Side-chain requirements for a nanobody against a bacterial heavy metal transporter

The site on this bacterial heavy metal transporter posed a problem of mixed chemistry. A hydrophobic loop lay between lysine-bearing strands and a largely polar helix, so a binder had to cover nonpolar side chains while accommodating neighboring groups that are costly to remove from water.

Target sequence: MKKTYKLENLGCANCANLMGEHISKLDGVSNAKVNFMLSKLTVEVEEGKEVPSKEELQNVIKKIENQCVIL

Starting nanobody (VHH): QVQLVESGGGSVQAGGSLRLSCAASGKTSSIQQMGWFRQAPGKEREGVAALFVSDGITYYADSVKGRFTVSLDNAKNTVYLQMNSLKPEDTALYYCAALAIIGYRGGHPVLQMYWGQGTQVTVSA

Modelled complex:
Amino acid sequence: MKKTYKLENLGCANCANLMGEHISKLDGVSNAKVNFMLSKLTVEVEEGKEVPSKEELQNVIKKIENQCVIL
Amino acid sequence: QVQLVESGGGSVQAGGSLRLSCAASGKTSSIQQMGWFRQAPGKEREGVAALFVSDGITYYADSVKGRFTVSLDNAKNTVYLQMNSLKPEDTALYYCAALAIIGYRGGHPVLQMYWGQGTQVTVSA
């Protein structure tokens, strides 16, 4: 299962990479990538797992770039 | 370390098609992503389409989804933007961009954005 979100205020390419790395470590997440050029987060989850909540994803993101918001 | 050269811009009527090309040279093995931005007069530069070189996964701005296609020819280090069903609001200077790894810090890649000179696309009503 794959879900894509738009991000607001993503200003740092290295932060985007860190966001993907950190979200990929969340339980049930098989892959996560943040595309800096388009400011988009894509989250893939293992079979039988749910996508982490938007709030859970936002918490990871704000620790890396405080002003970056999932829309 | 990376040079980008765009081509393929021009003038078309609404509903028409154009294909942009961007040839990369230099340290092309360091490129993580390639894509296209555009800037219309009086507006900020915006991302249009991009792809990851490693797996070819593509991303699009909502305004162009379904009309534009980004693709990569790895053998030629060339990214393309196929623009179909063009509208006057697509009029802009189109820039090729590459996000390349220039080093590592603590095991994490350090990234640098590279830009082409731009190619003009004009869509008349």
């Amino acid at each position: 299962m794959k879900k894509t979100y738009k991000l607001e205020n993503l200003g740092c390419a290295n932060c985007a990479n860190l966001m993907g790395e950190h979200i990929s470590k969340l339980d049930g997440v098989s892959n996560a990538k943040v595309n800096f050029m388009l400011s988009k987060l894509t989250v893939e989850v293992e079979e039988g797992k749910e996508v982490p909540s938007k709030e859970e994803l936002q918490n990871v993101i704000k620790k890396i770039e405080n002003q970056c918001v999932i829309l | 370390q990376v040079q980008l050269v765009e081509s393929g811009g021009g003038s078309v009527q609404a509903g028409g098609s154009l294909r942009l090309s961007c040839a990369a040279s230099g340290k092309t093995s360091s490129i993580q992503q390639m894509g296209w931005f555009r800037q219309a007069p009086g507006k900020e530069r915006e991302g249009v389409a991009a792809l990851f070189v490693s797996d070819g996964i593509t991303y699009y701005a909502d305004s162009v989804k379904g009309r534009f296609t980004v693709s990569l020819d790895n053998a030629k280090n060339t990214v393309y933007l196929q623009m179909n069903s063009l509208k006057p609001e697509d009029t802009a200077l189109y820039y090729c961009a590459a996000l390349a790894i220039i080093g590592y810090r603590g095991g994490h890649p350090v990234l640098q954005m590279y830009w082409g000179q731009g190619t003009q696309v004009t869509v008349s009503a």

All structures and binding effects described here came from computational prediction, not from experiment. Residues are numbered sequentially along each chain rather than by an antibody scheme.

In the starting model, binder Phe37, Ala50 and Met113 gathered around Met37 of the target loop. CDR2 faced the strands, and CDR3 reached the helix. Each variant was compared with the parent sequence, meaning the best design up to that point.

Gly35His with Tyr59Phe was predicted to impair binding severely. Binder Gly35 in CDR1 had grazed target Met37, while Tyr59 in CDR2 had rested on target Asn35, Leu38 and Lys40. The variant could not be placed reliably on the target. Histidine may have crowded the methionine, although the two changes were not separated.

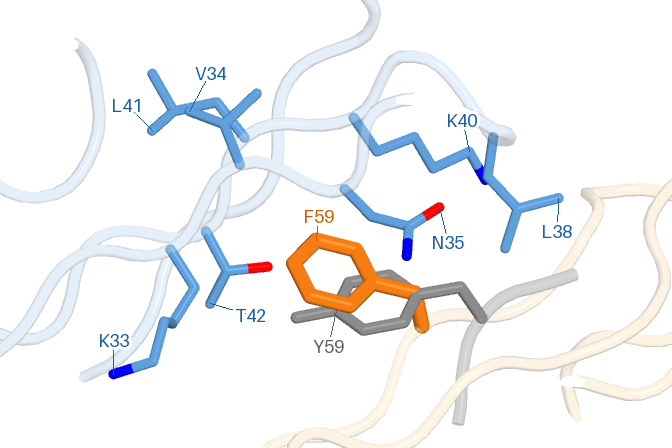
Tyr59Phe is shown near target Asn35, Leu38 and Lys40, with the old side chain in gray, the new one in orange and target residues in blue. These views use one predicted model apiece and draw its polar contacts as dashes; the text follows the consensus of the predictions, so the two can differ.

Asp55Glu with Leu111Gly gave a poorer predicted binder. Binder Asp55 in CDR2 had formed a salt bridge with target Lys33, and Leu111 in CDR3 had lain against target Ala13, with a backbone hydrogen bond to Asn14. No dependable complex emerged, and either the longer acid or the loss of leucine's nonpolar surface could have been responsible.

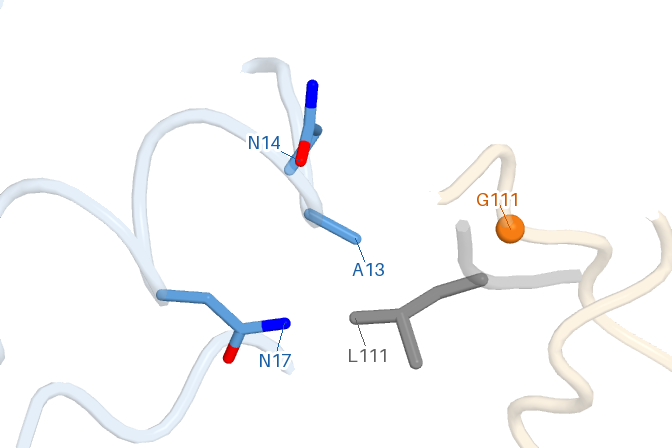
Leu111Gly is shown beside target Ala13, Asn14 and Asn17.

Gln33Leu, in CDR1, was computed to be favorable. The glutamine had hydrogen-bonded to target Asn35, whereas leucine lay against both Asn35 and Met37. In this setting, covering the methionine apparently outweighed the lost polar contact. The variant became the parent sequence.

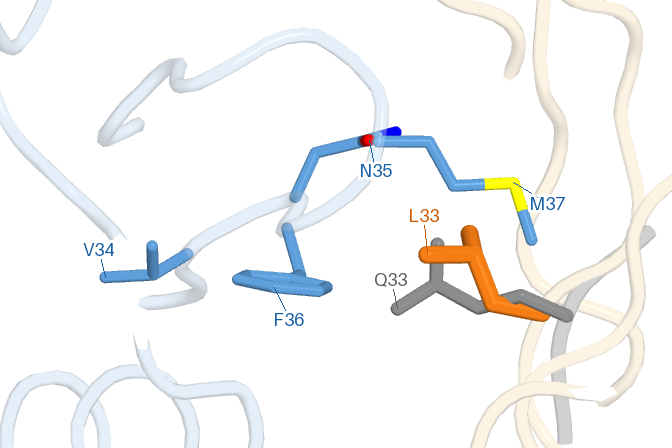
Gln33Leu is shown with target Val34, Asn35, Phe36 and Met37.

The Ala50Tyr variant was expected to be a much weaker binder. This CDR2 alanine had set its methyl group against target Met37, and with tyrosine the model found no convincing arrangement. The ring was probably too large for the space beside the methionine.

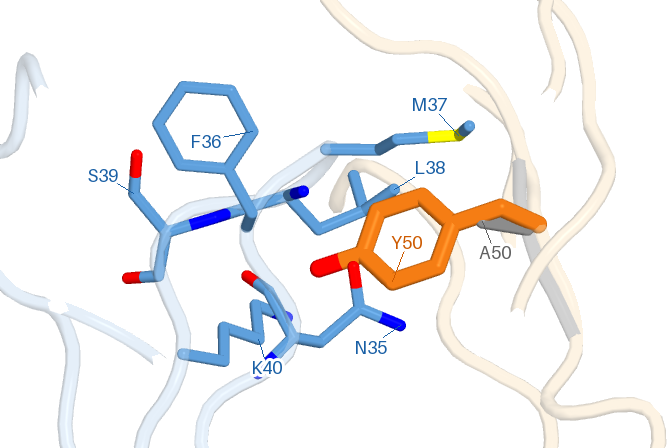
Ala50Tyr is overlaid on the parent's pose near target Asn35, Met37 and Leu38.

For Ser54Leu with Leu111Glu, the predicted effect was strongly negative. Binder Ser54 in CDR2 had only brushed target Lys33, while Leu111 now lay along target Ala13, Asn14 and Asn17. The variant's placement was uncertain. Partly burying a carboxylate against the helix could have been costly, but a contribution from Leu54 could not be excluded.

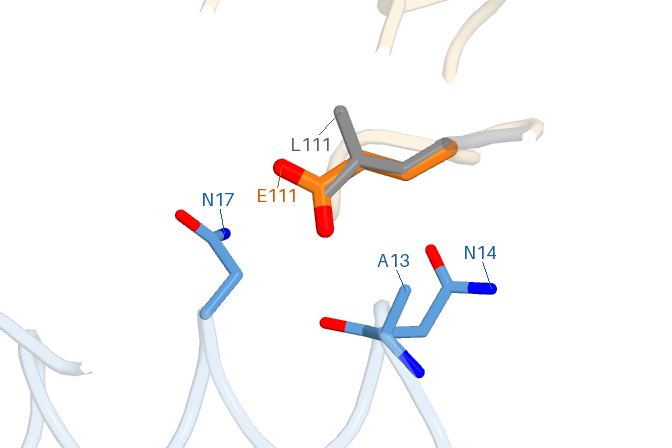
Leu111Glu is superimposed on the parent's pose beside target Ala13, Asn14 and Asn17.

Ser54Arg with Ala98Thr was computed to be unfavorable. Binder Arg54 found no stable partner, and Thr98 in CDR3, like the alanine, scarcely reached target Met37. The parent's hydrogen bond between binder Tyr59 and target Thr42 was also lost. Positive charge near target Lys33 was one plausible liability.

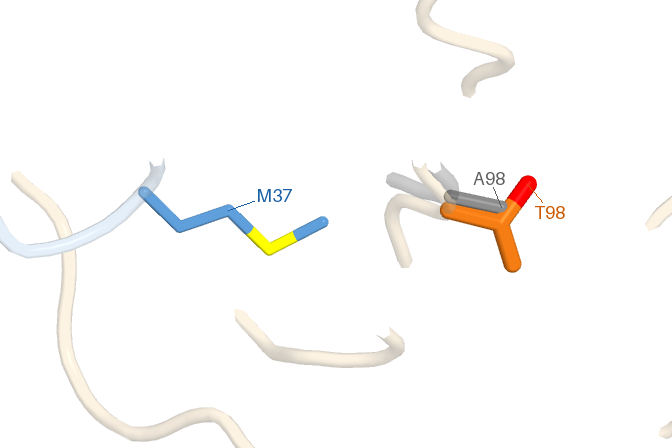
Ala98Thr is shown near target Met37.

Asp55Tyr was predicted to impair binding. Tyrosine still leaned on target Lys33 but could not reproduce the aspartate's salt bridge, suggesting that charge pairing was worth more here than added surface.

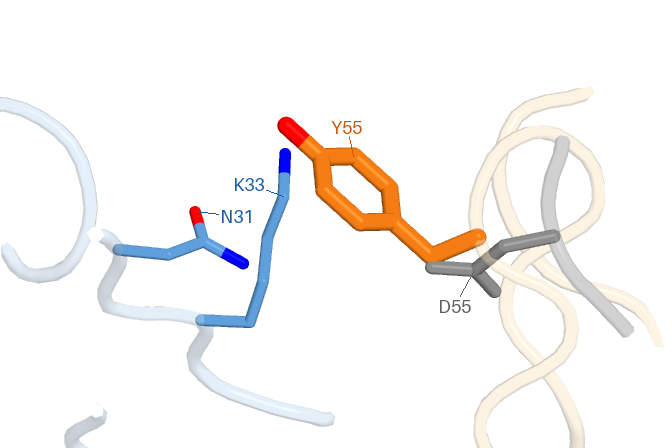
Asp55Tyr is shown with target Asn31 and Lys33.

Met113Trp, in CDR3, produced a far poorer predicted binder. The methionine had fitted against target Phe36 and Met37, and the variant yielded no trustworthy complex. Both side chains are hydrophobic, but a rigid indole presumably could not follow the loop as a flexible methionine did.

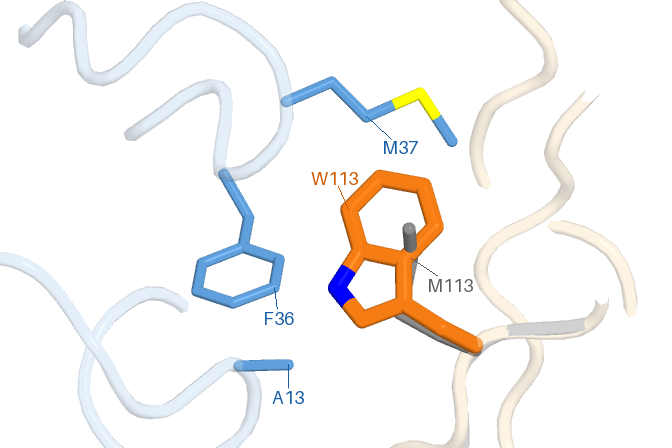
Met113Trp is laid onto the parent's pose near target Ala13, Phe36 and Met37.

The predicted effect of Val110Gln, also in CDR3, was essentially neutral. Either side chain only skimmed target Asn14, consistent with a peripheral position. Binder Leu111 lost its packing against that asparagine at no evident cost, and the change was not retained.

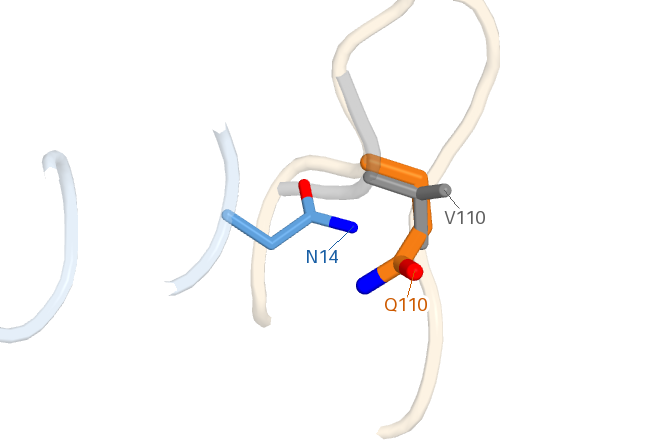
Val110Gln is shown beside target Asn14.

Ser54Gly with Leu111His was computed to be highly unfavorable. Binder Gly54 made no persistent contact. His111 still met target Ala13 and Asn17 and gained a hydrogen bond to the latter, but lost both the packing and the backbone hydrogen bond at Asn14. That loss may have mattered, as may greater flexibility in CDR2.

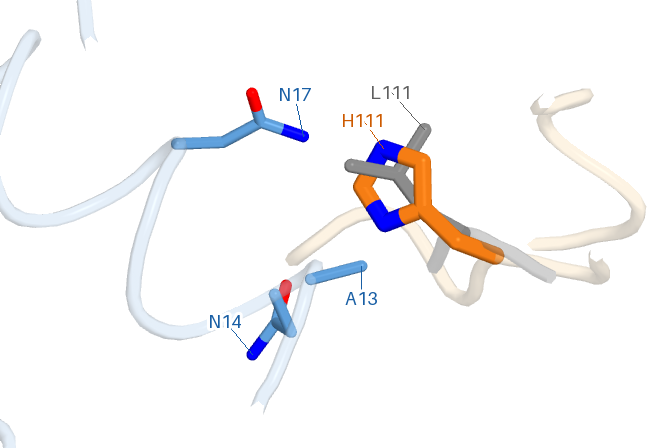
Leu111His is shown against target Ala13, Asn14 and Asn17.

A variant combining Phe52Leu and Tyr59Leu in CDR2 was expected to be a weaker binder. Leu52 kept the phenylalanine's contact with target Lys33 but no longer reached Asn35. Leu59 retained target Asn35 while giving up Leu38, Lys40 and the hydrogen bond to Thr42.

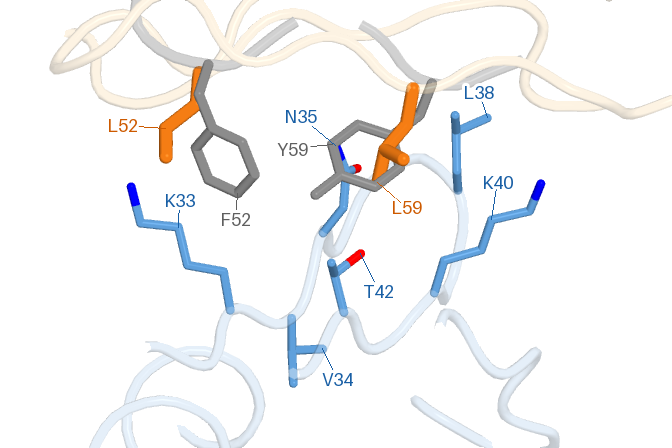
Phe52Leu and Tyr59Leu are shown with target Lys33, Asn35, Leu38, Lys40 and Thr42.

Tyr59Leu alone left predicted binding about the same and was not adopted. The same tyrosine contacts disappeared, so they seemed dispensable in this parent. The preceding penalty therefore pointed to Phe52Leu, by itself or in combination with the smaller residue at position 59.

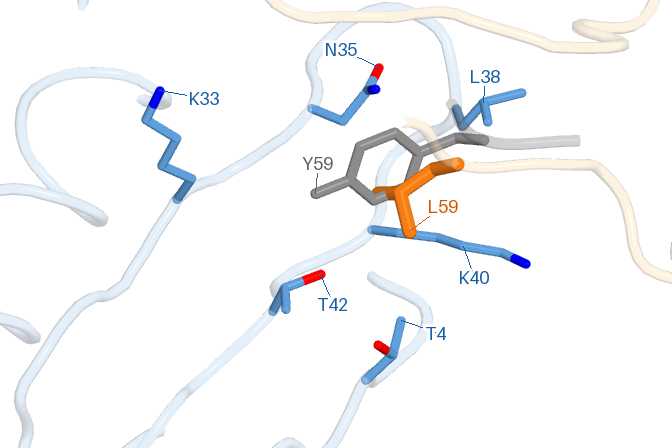
Tyr59Leu is shown near target Asn35, Leu38, Lys40 and Thr42.

Phe52Asp with Ile57Glu was predicted to improve binding. Binder Asp52 replaced aromatic packing with a salt bridge to target Lys33, and Glu57 paired with target Lys2, where isoleucine had lacked a consistent partner. A more acidic CDR2 appeared to suit these basic strands, although neither change was tested alone. The gain came despite binder Tyr59 releasing target Lys40 and Thr42, and binder Ala97 drawing back from target Met37. Both changes entered the parent sequence.

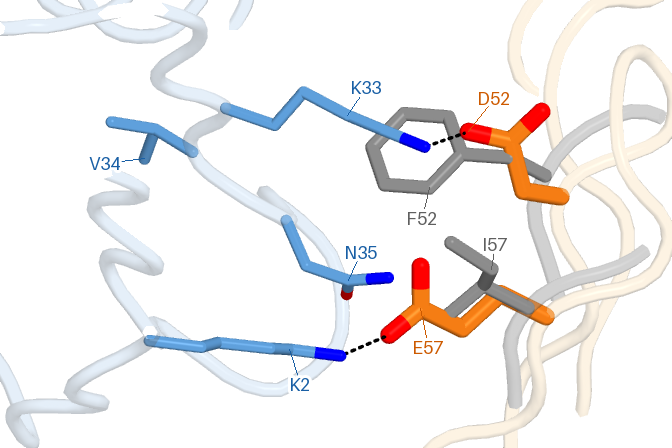
Phe52Asp and Ile57Glu are shown with target Lys2, Lys33 and Asn35.

Leu33Met had a negative predicted effect. Methionine met target Asn35 and Met37 just as leucine had, so the local contacts offered no explanation. Farther away, binder His108 lost a hydrogen bond to target Glu21 and binder Leu111 lost contact with target Asn17, perhaps reflecting a shift along the helix.

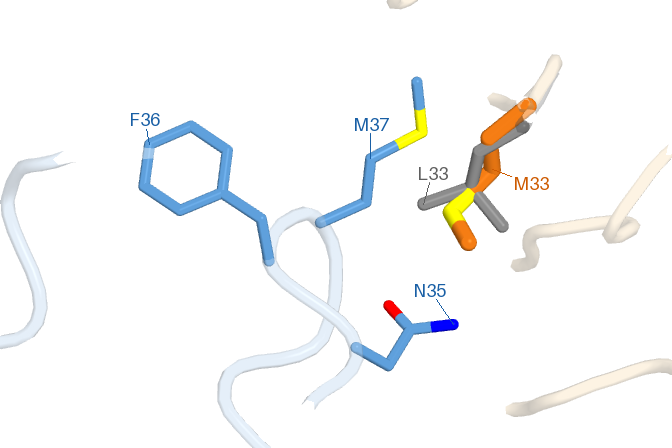
Leu33Met is shown beside target Asn35, Phe36 and Met37.

Ala97Asp, at the base of CDR3, was predicted to impair binding greatly. The alanine had been just within reach of target Met37, and the variant had no well-defined binding mode. A charge was probably difficult to accommodate in the nonpolar surroundings of that methionine.

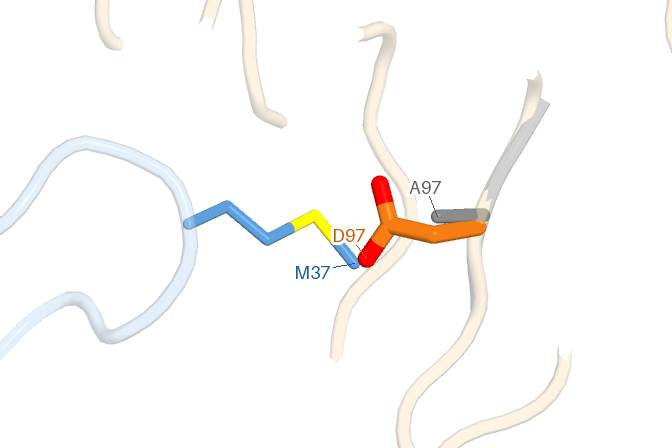
Ala97Asp is overlaid on the parent's pose near target Met37.

Leu33Gln with Leu111Phe gave a better predicted binder. The restored Gln33 did more than it had at the start, hydrogen-bonding to the backbone of target Val34 and Phe36 as well as to Asn35, and lying against Asn35 and Met37. Binder Phe111 kept the backbone hydrogen bond to target Asn14 and the contact with Asn17, while its packing moved from Ala13 to Asn14. Elsewhere, binder Asp52 gained a hydrogen bond to target Asn35, and binder Tyr59 and Ala97 regained target Lys40 and Met37, respectively, although binder Tyr60 lost its backbone hydrogen bond to Lys40.

Both changes were carried forward. The preferred residue at position 33 may have depended on its surroundings, but the gain could also have come from the phenylalanine.

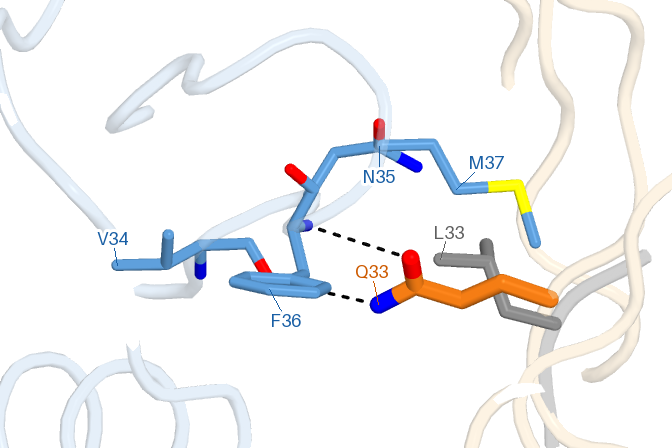
Leu33Gln is shown with target Val34, Asn35, Phe36 and Met37.

Leu99Ile, in CDR3, was computed to be strongly unfavorable. Leucine had spanned target Ala13 and Phe36, whereas isoleucine met Phe36 and Met37. Binder Gln33 lost its hydrogen bonds to the target backbone and its packing against Asn35, while the bond from binder Tyr60 to target Lys40 returned. Branching closer to the main chain may have altered how the nanobody sat on the loop.

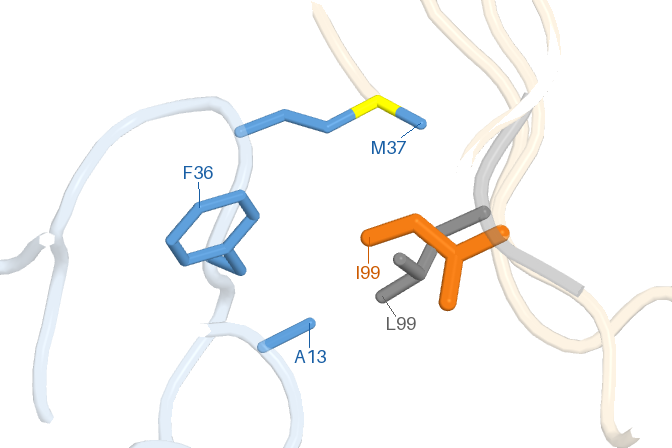
Leu99Ile is shown among target Ala13, Phe36 and Met37.

With Asp55Glu alone, the nanobody was expected to be a much weaker binder. The salt bridge to target Lys33 survived, yet binder Gln33 lost the same contacts as in the preceding variant, and binder Tyr60 again bonded to target Lys40. The extra methylene seemingly preserved the charge pair at the expense of the neighboring fit.

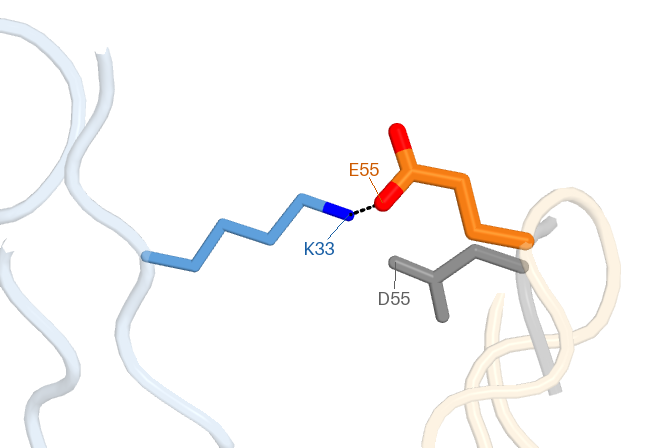
Asp55Glu is shown beside target Lys33.

The predicted effect of Gln33His with Asp52Asn was markedly negative. His33 kept only the contact with target Met37, and the neutral Asn52 held neither Lys33 nor Asn35. Binder Glu57, Tyr59 and Ala97 also lost their respective contacts with target Lys2, Lys40 and Met37. A backbone hydrogen bond from binder Tyr60 and a salt bridge from binder Asp62, both to target Lys40, did not compensate. Either change could have disrupted the polar network.

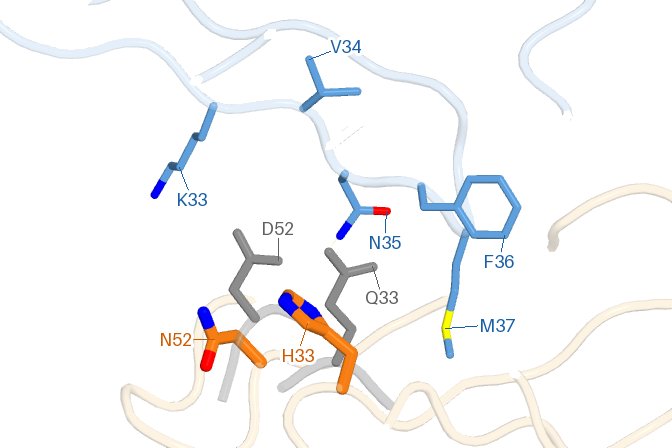
Gln33His and Asp52Asn are shown with the target segment from Lys33 to Met37.

The best design overall carried Phe52Asp, Ile57Glu and Leu111Phe, with position 33 returned to glutamine. It was a far better predicted binder than the starting nanobody, and its interface was modelled with confidence.

Final sequence: QVQLVESGGGSVQAGGSLRLSCAASGKTSSIQQMGWFRQAPGKEREGVAALDVSDGETYYADSVKGRFTVSLDNAKNTVYLQMNSLKPEDTALYYCAALAIIGYRGGHPVFQMYWGQGTQVTVSA

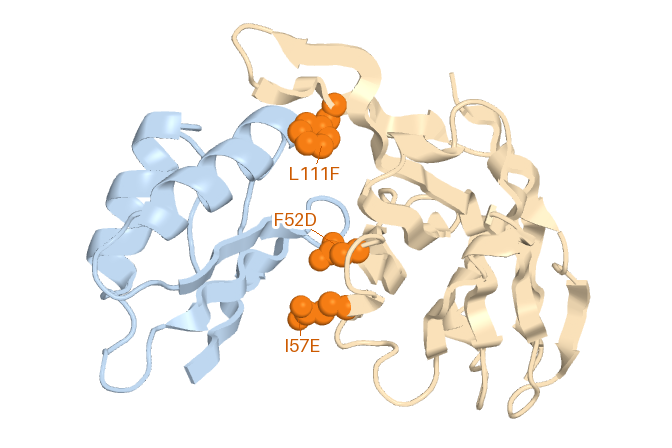
The whole final complex is shown with the target in pale blue, the binder in pale orange and the side chains that differ from the start as orange spheres.

Taken together, the predictions favored a close, nonpolar fit around target Phe36 and Met37, supplied by small binder residues at Ala50 and Ala97 and by hydrophobic Phe37, Leu99 and Met113. Opposite target Lys2 and Lys33 they favored an acidic CDR2, comprising Asp52, Glu57 and specifically the shorter acid at Asp55. In the best model, the amide of binder Gln33 bonded to the target backbone between these regions, while a large hydrophobic residue at binder position 111 covered the helix and kept the backbone hydrogen bond to target Asn14. Binder positions 59 and 110 tolerated leucine and glutamine, respectively, and extra bonds to target Lys40 were no guide to improvement. The predictions argued against added bulk or charge around target Met37, and against even conservative changes that drew binder Gln33 away from the target backbone.